Nanobody mutations at a surface of Archaeoglobi Cmr5

The surface covered by this nanobody (VHH) lay mainly along a helix near the C-terminus of the target, the CRISPR type III-B/RAMP module-associated protein Cmr5 from Archaeoglobi. Leucine, isoleucine and tyrosine side chains sat there among lysines and glutamates, with a second helix and a highly charged loop alongside. All structures and outcomes here came from computational prediction, and none was confirmed by experiment.

Target sequence: MRMFDKFGKACELLKDIPIAKEEKEGEKKEGEVTKSFLRKVYELLYEAEGKEDYILSVGYMVARKKSRHSVEFYKRLKNIVNSLSGDWDKVREDLRGMLEQVIKIGYIRAELGEDVCKKP

Starting nanobody: EVQLVESGGGQVETGGSLRLSCQASGSISDFDLVAWFRQRPGKEREFVATIVNILNSETYGSSVKGRFTISRDNAKSTVYLQMNSLKPEDTAVYYCYAGNSYRNSWGQGTQVTVSS

This is the structural model for those sequences.
Amino acid sequence: MRMFDKFGKACELLKDIPIAKEEKEGEKKEGEVTKSFLRKVYELLYEAEGKEDYILSVGYMVARKKSRHSVEFYKRLKNIVNSLSGDWDKVREDLRGMLEQVIKIGYIRAELGEDVCKKP
Amino acid sequence: EVQLVESGGGQVETGGSLRLSCQASGSISDFDLVAWFRQRPGKEREFVATIVNILNSETYGSSVKGRFTISRDNAKSTVYLQMNSLKPEDTAVYYCYAGNSYRNSWGQGTQVTVSS
């Protein structure tokens, strides 16, 4: 049985994506990947009733204020979710663990300027 | 404004231990993370350890991993750094940090000196 690499997948998901602290209203940087964006991606998992519901929910959020980076994030996330098998409870648990790493990596990058994915 | 005040620094021999404290004047649970940085003589300030508050998840710089432990007590608005197996290279001014999207705060720093 192959174990799901939560940290490795989180690093793949965020590779080369800048993480901003927060979007300012009226700024031209609408749809940037921010700490709030990552938090919302994490929170949508708790509300979702299946893989397709989750993908649709994140896709809807991205479509409202998309940028190149948020669209790339979404494409990668969709591929990861679609690669997981098993019932929704198992898939959600694996995704939860990965998204916790995404939150950790993203917050550290945004607040501290550190990239834990570049360390062995 | 939340003020951060470090304490617990001092002089210790190689292999020794120290525990740093960082007292906040208000709630630290509203920040996205709390952290420790240090500035070694002649070097830029560098990352030591952090807790991402929503996850209660710790992360360490490679030079201190396995030797240092960050922790916090939200009821006391205090952040800690337990420093074990200290080396002369750990000699630095240690700074406490707390931040979110709207504000951040730094402490004034506390000196740690590790003698050979």

Residues were numbered sequentially along each chain, without an antibody scheme. Each trial mutated the best nanobody so far, called the working design, and was compared with it.

Trial 1 made p.Ala35Met in CDR1, where the alanine's methyl group rested against target Leu112. The variant was predicted to bind far worse. It could not be placed reliably on the target, so its contacts were unknown, but methionine may have been too long for the space beside the leucine.

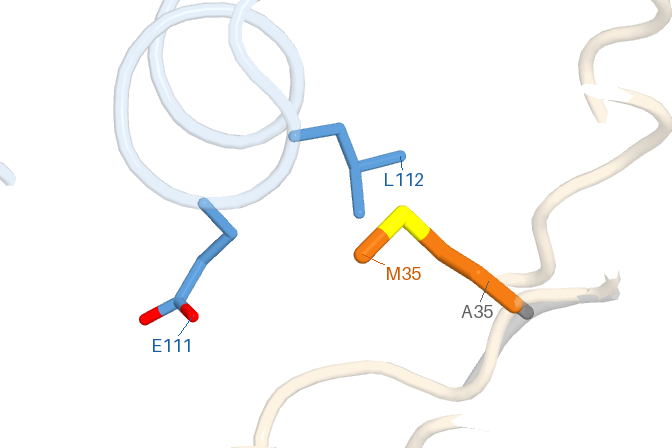
Mutation p.Ala35Met overlaid on the earlier pose near target Glu111 and Leu112, with the old side chain gray, the new one orange and target residues blue. Each close-up shows one of several predicted models, with close polar atoms joined by dashes; the text follows the consensus of the predictions, so the two can differ.

Trial 2 tested p.Leu33Asn, at a CDR1 leucine that touched target Tyr107, Glu111 and Leu112. Predicted binding was reduced, and no dependable model of the complex emerged. Asparagine is close to leucine in size but polar, which probably made it a poor partner for the target's tyrosine ring and leucine.

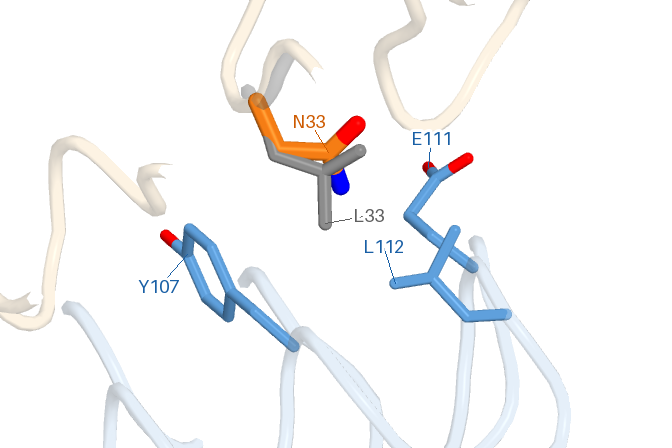
Mutation p.Leu33Asn overlaid on the earlier pose, with target Tyr107, Glu111 and Leu112.

Trial 3 changed the same leucine with p.Leu33Lys and added p.Asn100Trp in CDR3, where the asparagine only grazed target Lys21, Lys35 and Glu111. The calculation strongly disfavored the pair and left the binding arrangement uncertain. A charge in a nonpolar contact or a bulky indole in CDR3 could each have been responsible.

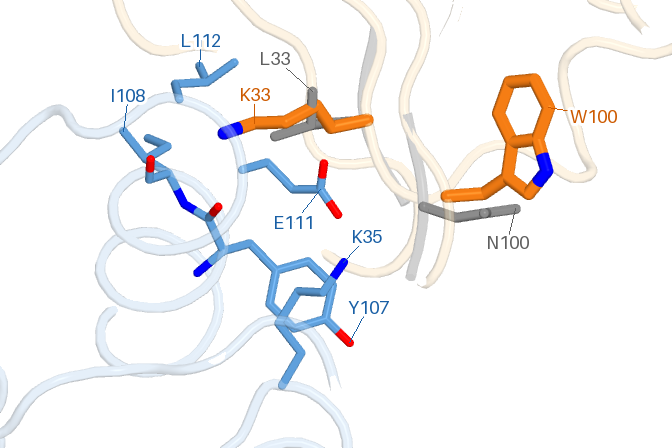
Mutations p.Leu33Lys and p.Asn100Trp superimposed on the earlier pose, with target Lys35, Tyr107, Ile108, Glu111 and Leu112.

Trial 4 combined p.Val52Leu with p.Asn100Ser. The CDR2 valine lay against target Lys104 and Tyr107, while the asparagine had only its glancing contacts. This variant was inferior by the score. With no trustworthy structure and two simultaneous changes, the trial could not assign the loss to either mutation.

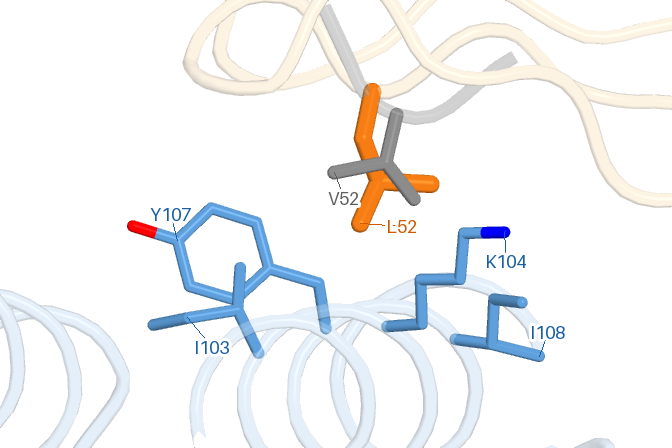
Mutation p.Val52Leu beside target Ile103, Lys104, Tyr107 and Ile108.

In trial 5, p.Thr50Tyr replaced a CDR2 threonine that met target Ile108 and Leu112, one helical turn apart. It was expected to reduce affinity greatly. The nanobody's position was unresolved, and a plausible reason was that the large ring did not fit where threonine had sat against the helix.

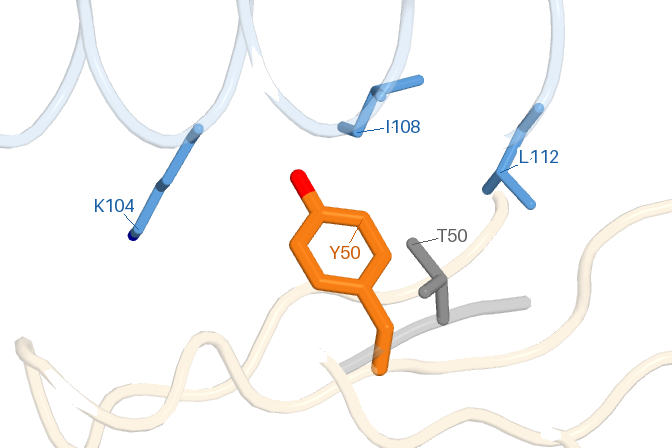
Mutation p.Thr50Tyr with target Lys104, Ile108 and Leu112.

Trial 6 tried p.Thr50Phe at the same contact with target Ile108 and Leu112. The variant was predicted to bind worse and also lacked a reliable placement. Phenylalanine has no hydroxyl to accommodate, perhaps explaining the milder loss, but the two results together suggested too little room for an aromatic ring.

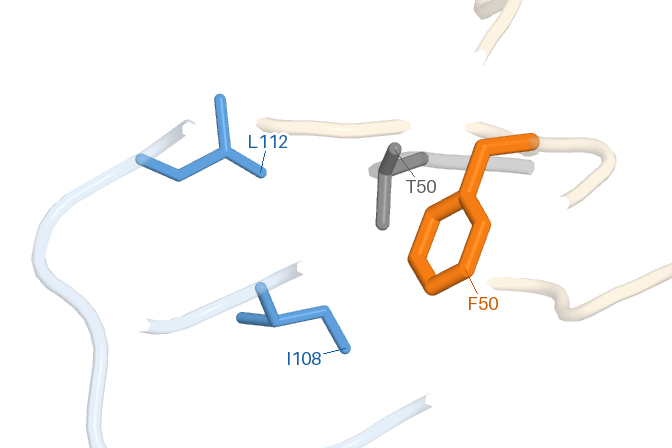
Mutation p.Thr50Phe next to target Ile108 and Leu112.

Trial 7 reversed a CDR1 charge with p.Asp32Lys. The aspartate formed a salt bridge with target Lys35, touched Tyr107 and sat near the similarly charged Glu111. Predicted binding was sharply reduced, with no clear binding mode. Although lysine might have complemented target Glu111, exchanging the salt bridge for repulsion from Lys35 probably mattered more.

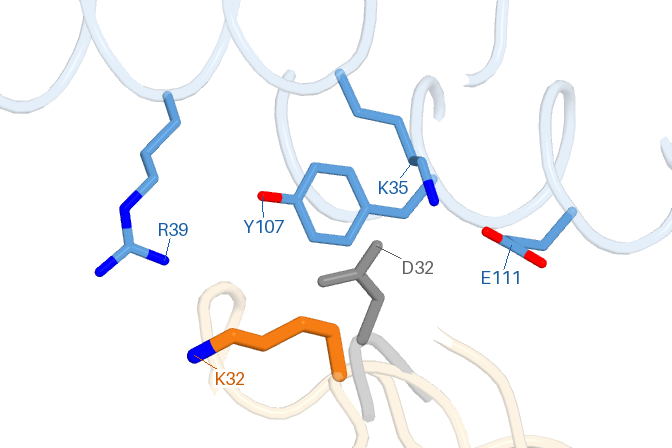
Mutation p.Asp32Lys overlaid on the earlier pose, with target Lys35, Arg39, Tyr107 and Glu111.

Trial 8 introduced p.Ser101Asp in CDR3. The serine hydrogen-bonded to the backbone of target Lys21 and to Glu22, against which it also rested. The variant was predicted to bind better. Aspartate gave up those hydrogen bonds but stayed against target Glu22 and formed a salt bridge with Lys35, while nanobody Ile54 gained contact with target Tyr107. A second acidic partner for the lysine apparently outweighed repulsion from nearby target Glu22 and Glu111. The mutation entered the working design.

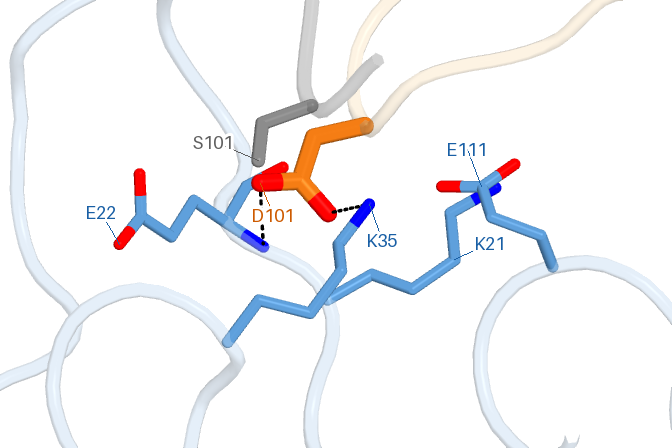
Mutation p.Ser101Asp among target Lys21, Glu22, Lys35 and Glu111.

Trial 9 made p.Asp101Pro, replacing the new aspartate that paired with target Lys35 and touched Glu22. The result was far inferior by the score, and its contacts could not be established. Proline lacks the charge and restricts the backbone, so it may have both removed the salt bridge and distorted CDR3.

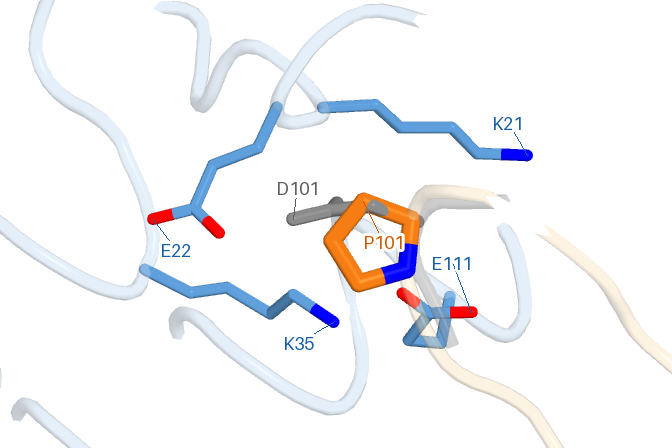
Mutation p.Asp101Pro with target Lys21, Glu22, Lys35 and Glu111.

Trial 10 tested p.Asp32Val at the other aspartate paired with target Lys35, which also lay against Tyr107. The calculation strongly disfavored it and yielded no convincing complex. Since a neutral replacement had now fared badly as well as a positive one, loss of the carboxylate seemed the likeliest shared cause.

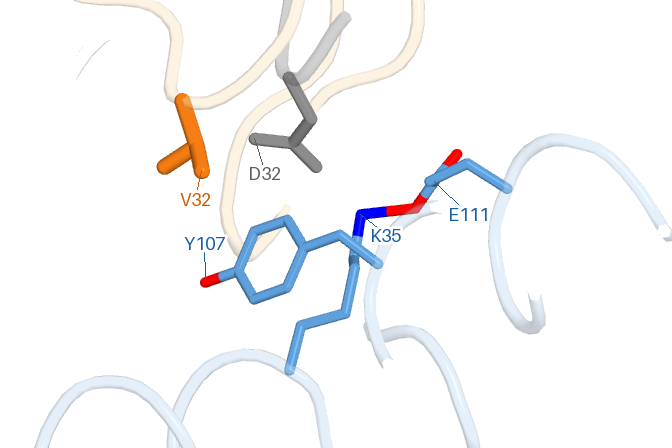
Mutation p.Asp32Val beside target Lys35, Tyr107 and Glu111.

Trial 11 paired p.Tyr97Val and p.Gly99Ala in CDR3. The tyrosine hydrogen-bonded to both the backbone and side chain of target Glu111 and leaned on Leu112, whereas the glycine scarcely reached Glu111. Predicted binding was greatly reduced, leaving the new contacts undetermined. Valine could not supply the tyrosine's hydrogen bonds, and alanine may have crowded or stiffened the loop, but these effects were not separated.

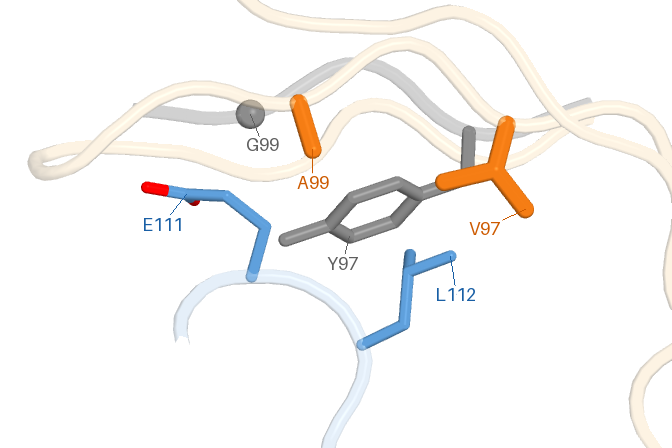
Mutations p.Tyr97Val and p.Gly99Ala near target Glu111 and Leu112.

Trial 12 combined p.Leu55Phe in CDR2 with p.Asn100Lys in CDR3. The leucine contacted target Glu100, Ile103 and Lys104, and the asparagine's backbone by now hydrogen-bonded to target Glu111. The pair was expected to enhance affinity, and both mutations joined the working design.

The phenylalanine kept target Glu100 and Ile103 as neighbors and reached Tyr42 in place of Lys104, while the new lysine preserved the backbone bond. Nanobody Asp101 gained a backbone hydrogen bond to target Lys21, which nanobody Tyr102 now also touched, although nanobody Tyr97 lost its bond to the target Glu111 side chain. Aromatic packing or added positive charge near an acidic surface could have helped, and neither mutation could be credited alone.

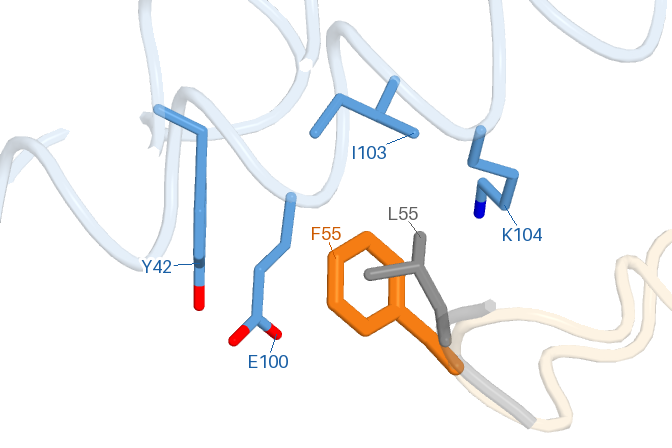
Mutation p.Leu55Phe with target Tyr42, Glu100, Ile103 and Lys104.

In trial 13, p.Asn104Leu changed a CDR3 residue that only brushed target Lys21. The variant was predicted to bind far worse and had no well-defined position on the target. So faint a contact did not explain the loss, though an effect on loop shape was possible.

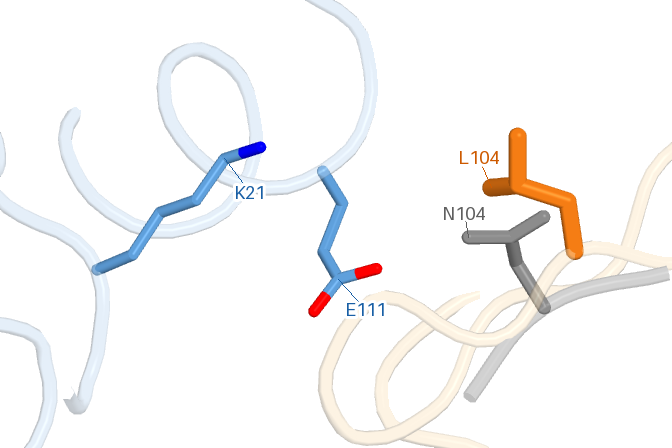
Mutation p.Asn104Leu near target Lys21 and Glu111.

Trial 14 made p.Tyr97Phe and p.Asp101Tyr. The tyrosine bonded to the backbone of target Glu111 and touched Leu112. The aspartate held its salt bridge to target Lys35, along with backbone-mediated hydrogen bonds to Lys21, Glu22 and Glu111. The combination was strongly disfavored by the calculation.

Nanobody Phe97 retained target Leu112 without the hydrogen bond, and nanobody Tyr101 lay along target Glu22 through Glu25 and Lys35 without the salt bridge. Nanobody Thr59 gained a hydrogen bond to target Lys104, but nanobody Asp32, Ile54 and Lys100 each lost an interaction. The new packing probably failed to make up for the missing polar bonds.

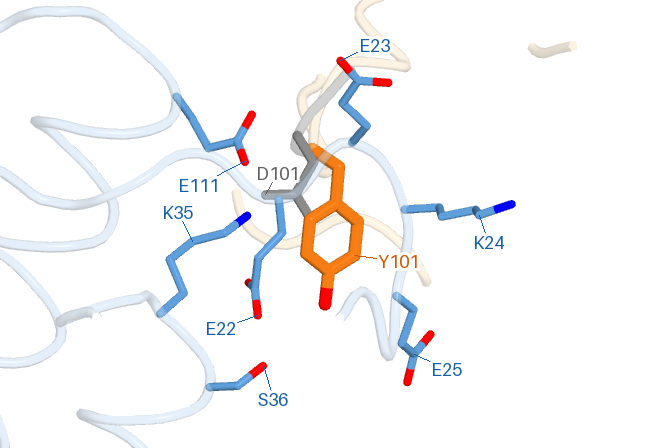
Mutation p.Asp101Tyr with target Glu22 through Glu25, Lys35, Ser36 and Glu111.

Trial 15 joined p.Val52Ile to p.Asn104Lys. The valine now touched target Lys104, Tyr107 and Ile108, and the asparagine remained at the fringe of target Lys21. Predicted binding was reduced. Isoleucine kept the valine's partners, while the new lysine found no consistent contact. These small differences left the result unexplained, although trial 13 had hinted that nanobody Asn104 was sensitive to replacement.

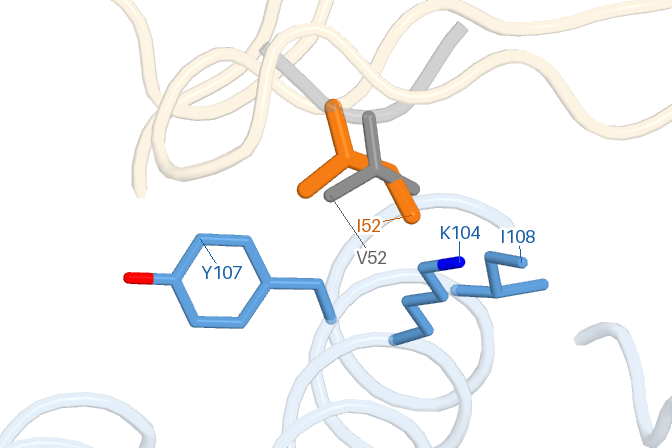
Mutation p.Val52Ile beside target Lys104, Tyr107 and Ile108.

Trial 16 tested p.Ala35Leu at the CDR1 alanine facing target Leu112. It was expected to reduce affinity substantially, and no reliable binding geometry was found. Leucine and methionine are both nonpolar and both much larger than alanine, so size was the more likely problem.

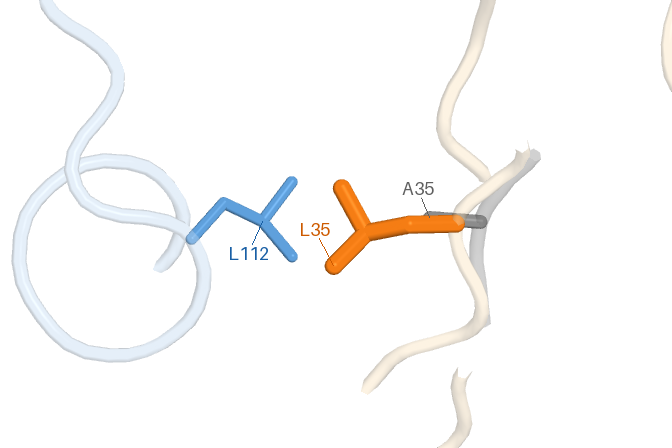
Mutation p.Ala35Leu superimposed on the earlier pose beside target Leu112.

Trial 17 made p.Val52Leu alone, replacing the valine against target Lys104, Tyr107 and Ile108. The variant was superior by the score and became the working design. Leucine touched only target Lys104 and Tyr107, so no added partner explained the gain. Branching farther from the backbone than valine or isoleucine may have given it a better fit. The loss in trial 4 therefore probably reflected p.Asn100Ser or the different surrounding sequence.

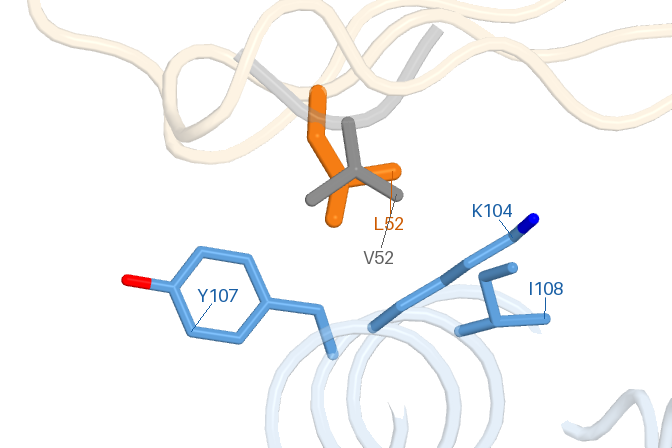
Mutation p.Val52Leu with target Lys104, Tyr107 and Ile108.

Trial 18 introduced p.Phe55Arg where the CDR2 ring met target Tyr42, Glu100 and Ile103. Predicted binding was greatly reduced, and the complex could not be modelled with confidence. Arginine could in principle have paired with the glutamate, but this patch appeared to prefer a nonpolar partner for its tyrosine and isoleucine.

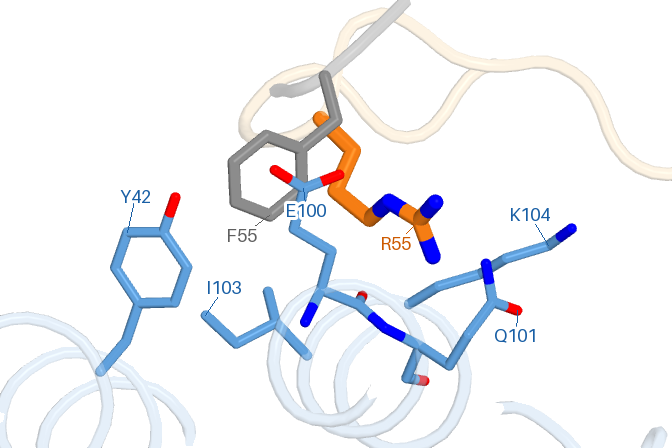
Mutation p.Phe55Arg overlaid on the earlier pose, with target Tyr42, Glu100, Gln101, Ile103 and Lys104.

Trial 19 tested p.Asp101Tyr alone, at the aspartate linking target Lys35 with Lys21, Glu22 and Glu111. The variant was predicted to bind far worse. Tyrosine spread across target Glu22 through Glu25 and Lys35, hydrogen-bonded to the Glu25 backbone and kept its own backbone bond to Glu111. It lost the salt bridge and the bonds to target Lys21 and Glu22, which likely counted for more than the broader contact. This mutation could thus have sufficed for the loss in trial 14, leaving the effect of p.Tyr97Phe unknown.

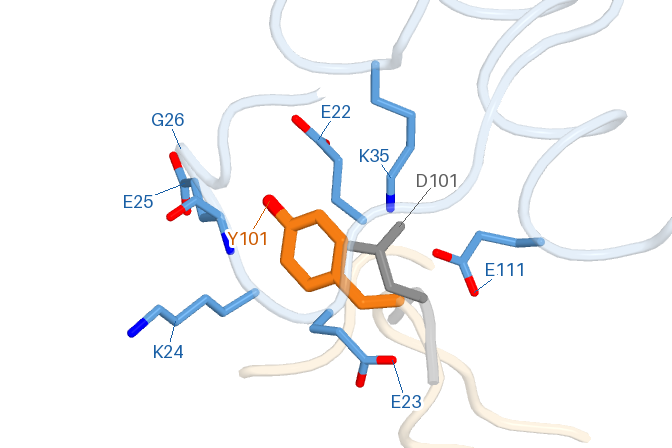
Mutation p.Asp101Tyr beside target Glu22 through Gly26, Lys35 and Glu111.

The best design overall came from trial 17 and carried p.Val52Leu, p.Leu55Phe, p.Asn100Lys and p.Ser101Asp. It was predicted to bind far better than the starting nanobody, and its interface was modelled with confidence.

Final nanobody: EVQLVESGGGQVETGGSLRLSCQASGSISDFDLVAWFRQRPGKEREFVATILNIFNSETYGSSVKGRFTISRDNAKSTVYLQMNSLKPEDTAVYYCYAGKDYRNSWGQGTQVTVSS

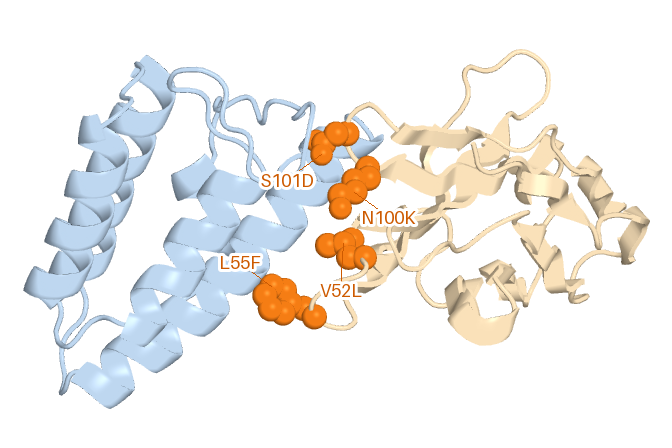
The whole final complex, with the target pale blue, the nanobody pale orange and side chains that differ from the start as orange spheres.

Taken together, the predictions favored a close-fitting, largely nonpolar cover for target Ile108 and Leu112, supplied by nanobody Leu33, Ala35, Thr50, Thr59 and Tyr97 with framework Phe37 and Phe47. Farther along the helix, they favored leucine at nanobody position 52 against target Lys104 and Tyr107. Phenylalanine at position 55 met target Tyr42 and Ile103, although its gain was seen only together with nanobody Lys100. On the polar side, they favored aspartates at nanobody positions 32 and 101, both paired with target Lys35, in a design where CDR3 also hydrogen-bonded to target Glu111 and the charged loop.

The changes to avoid in the nanobody, by these predictions, were larger side chains at position 35, aromatic rings at 50, polar residues at 33, arginine at 55 and removal of either aspartate. Every variant that replaced Tyr97 or Asn104 was also disfavored, though Tyr97 was never changed alone and the contacts did not account for the sensitivity of Asn104.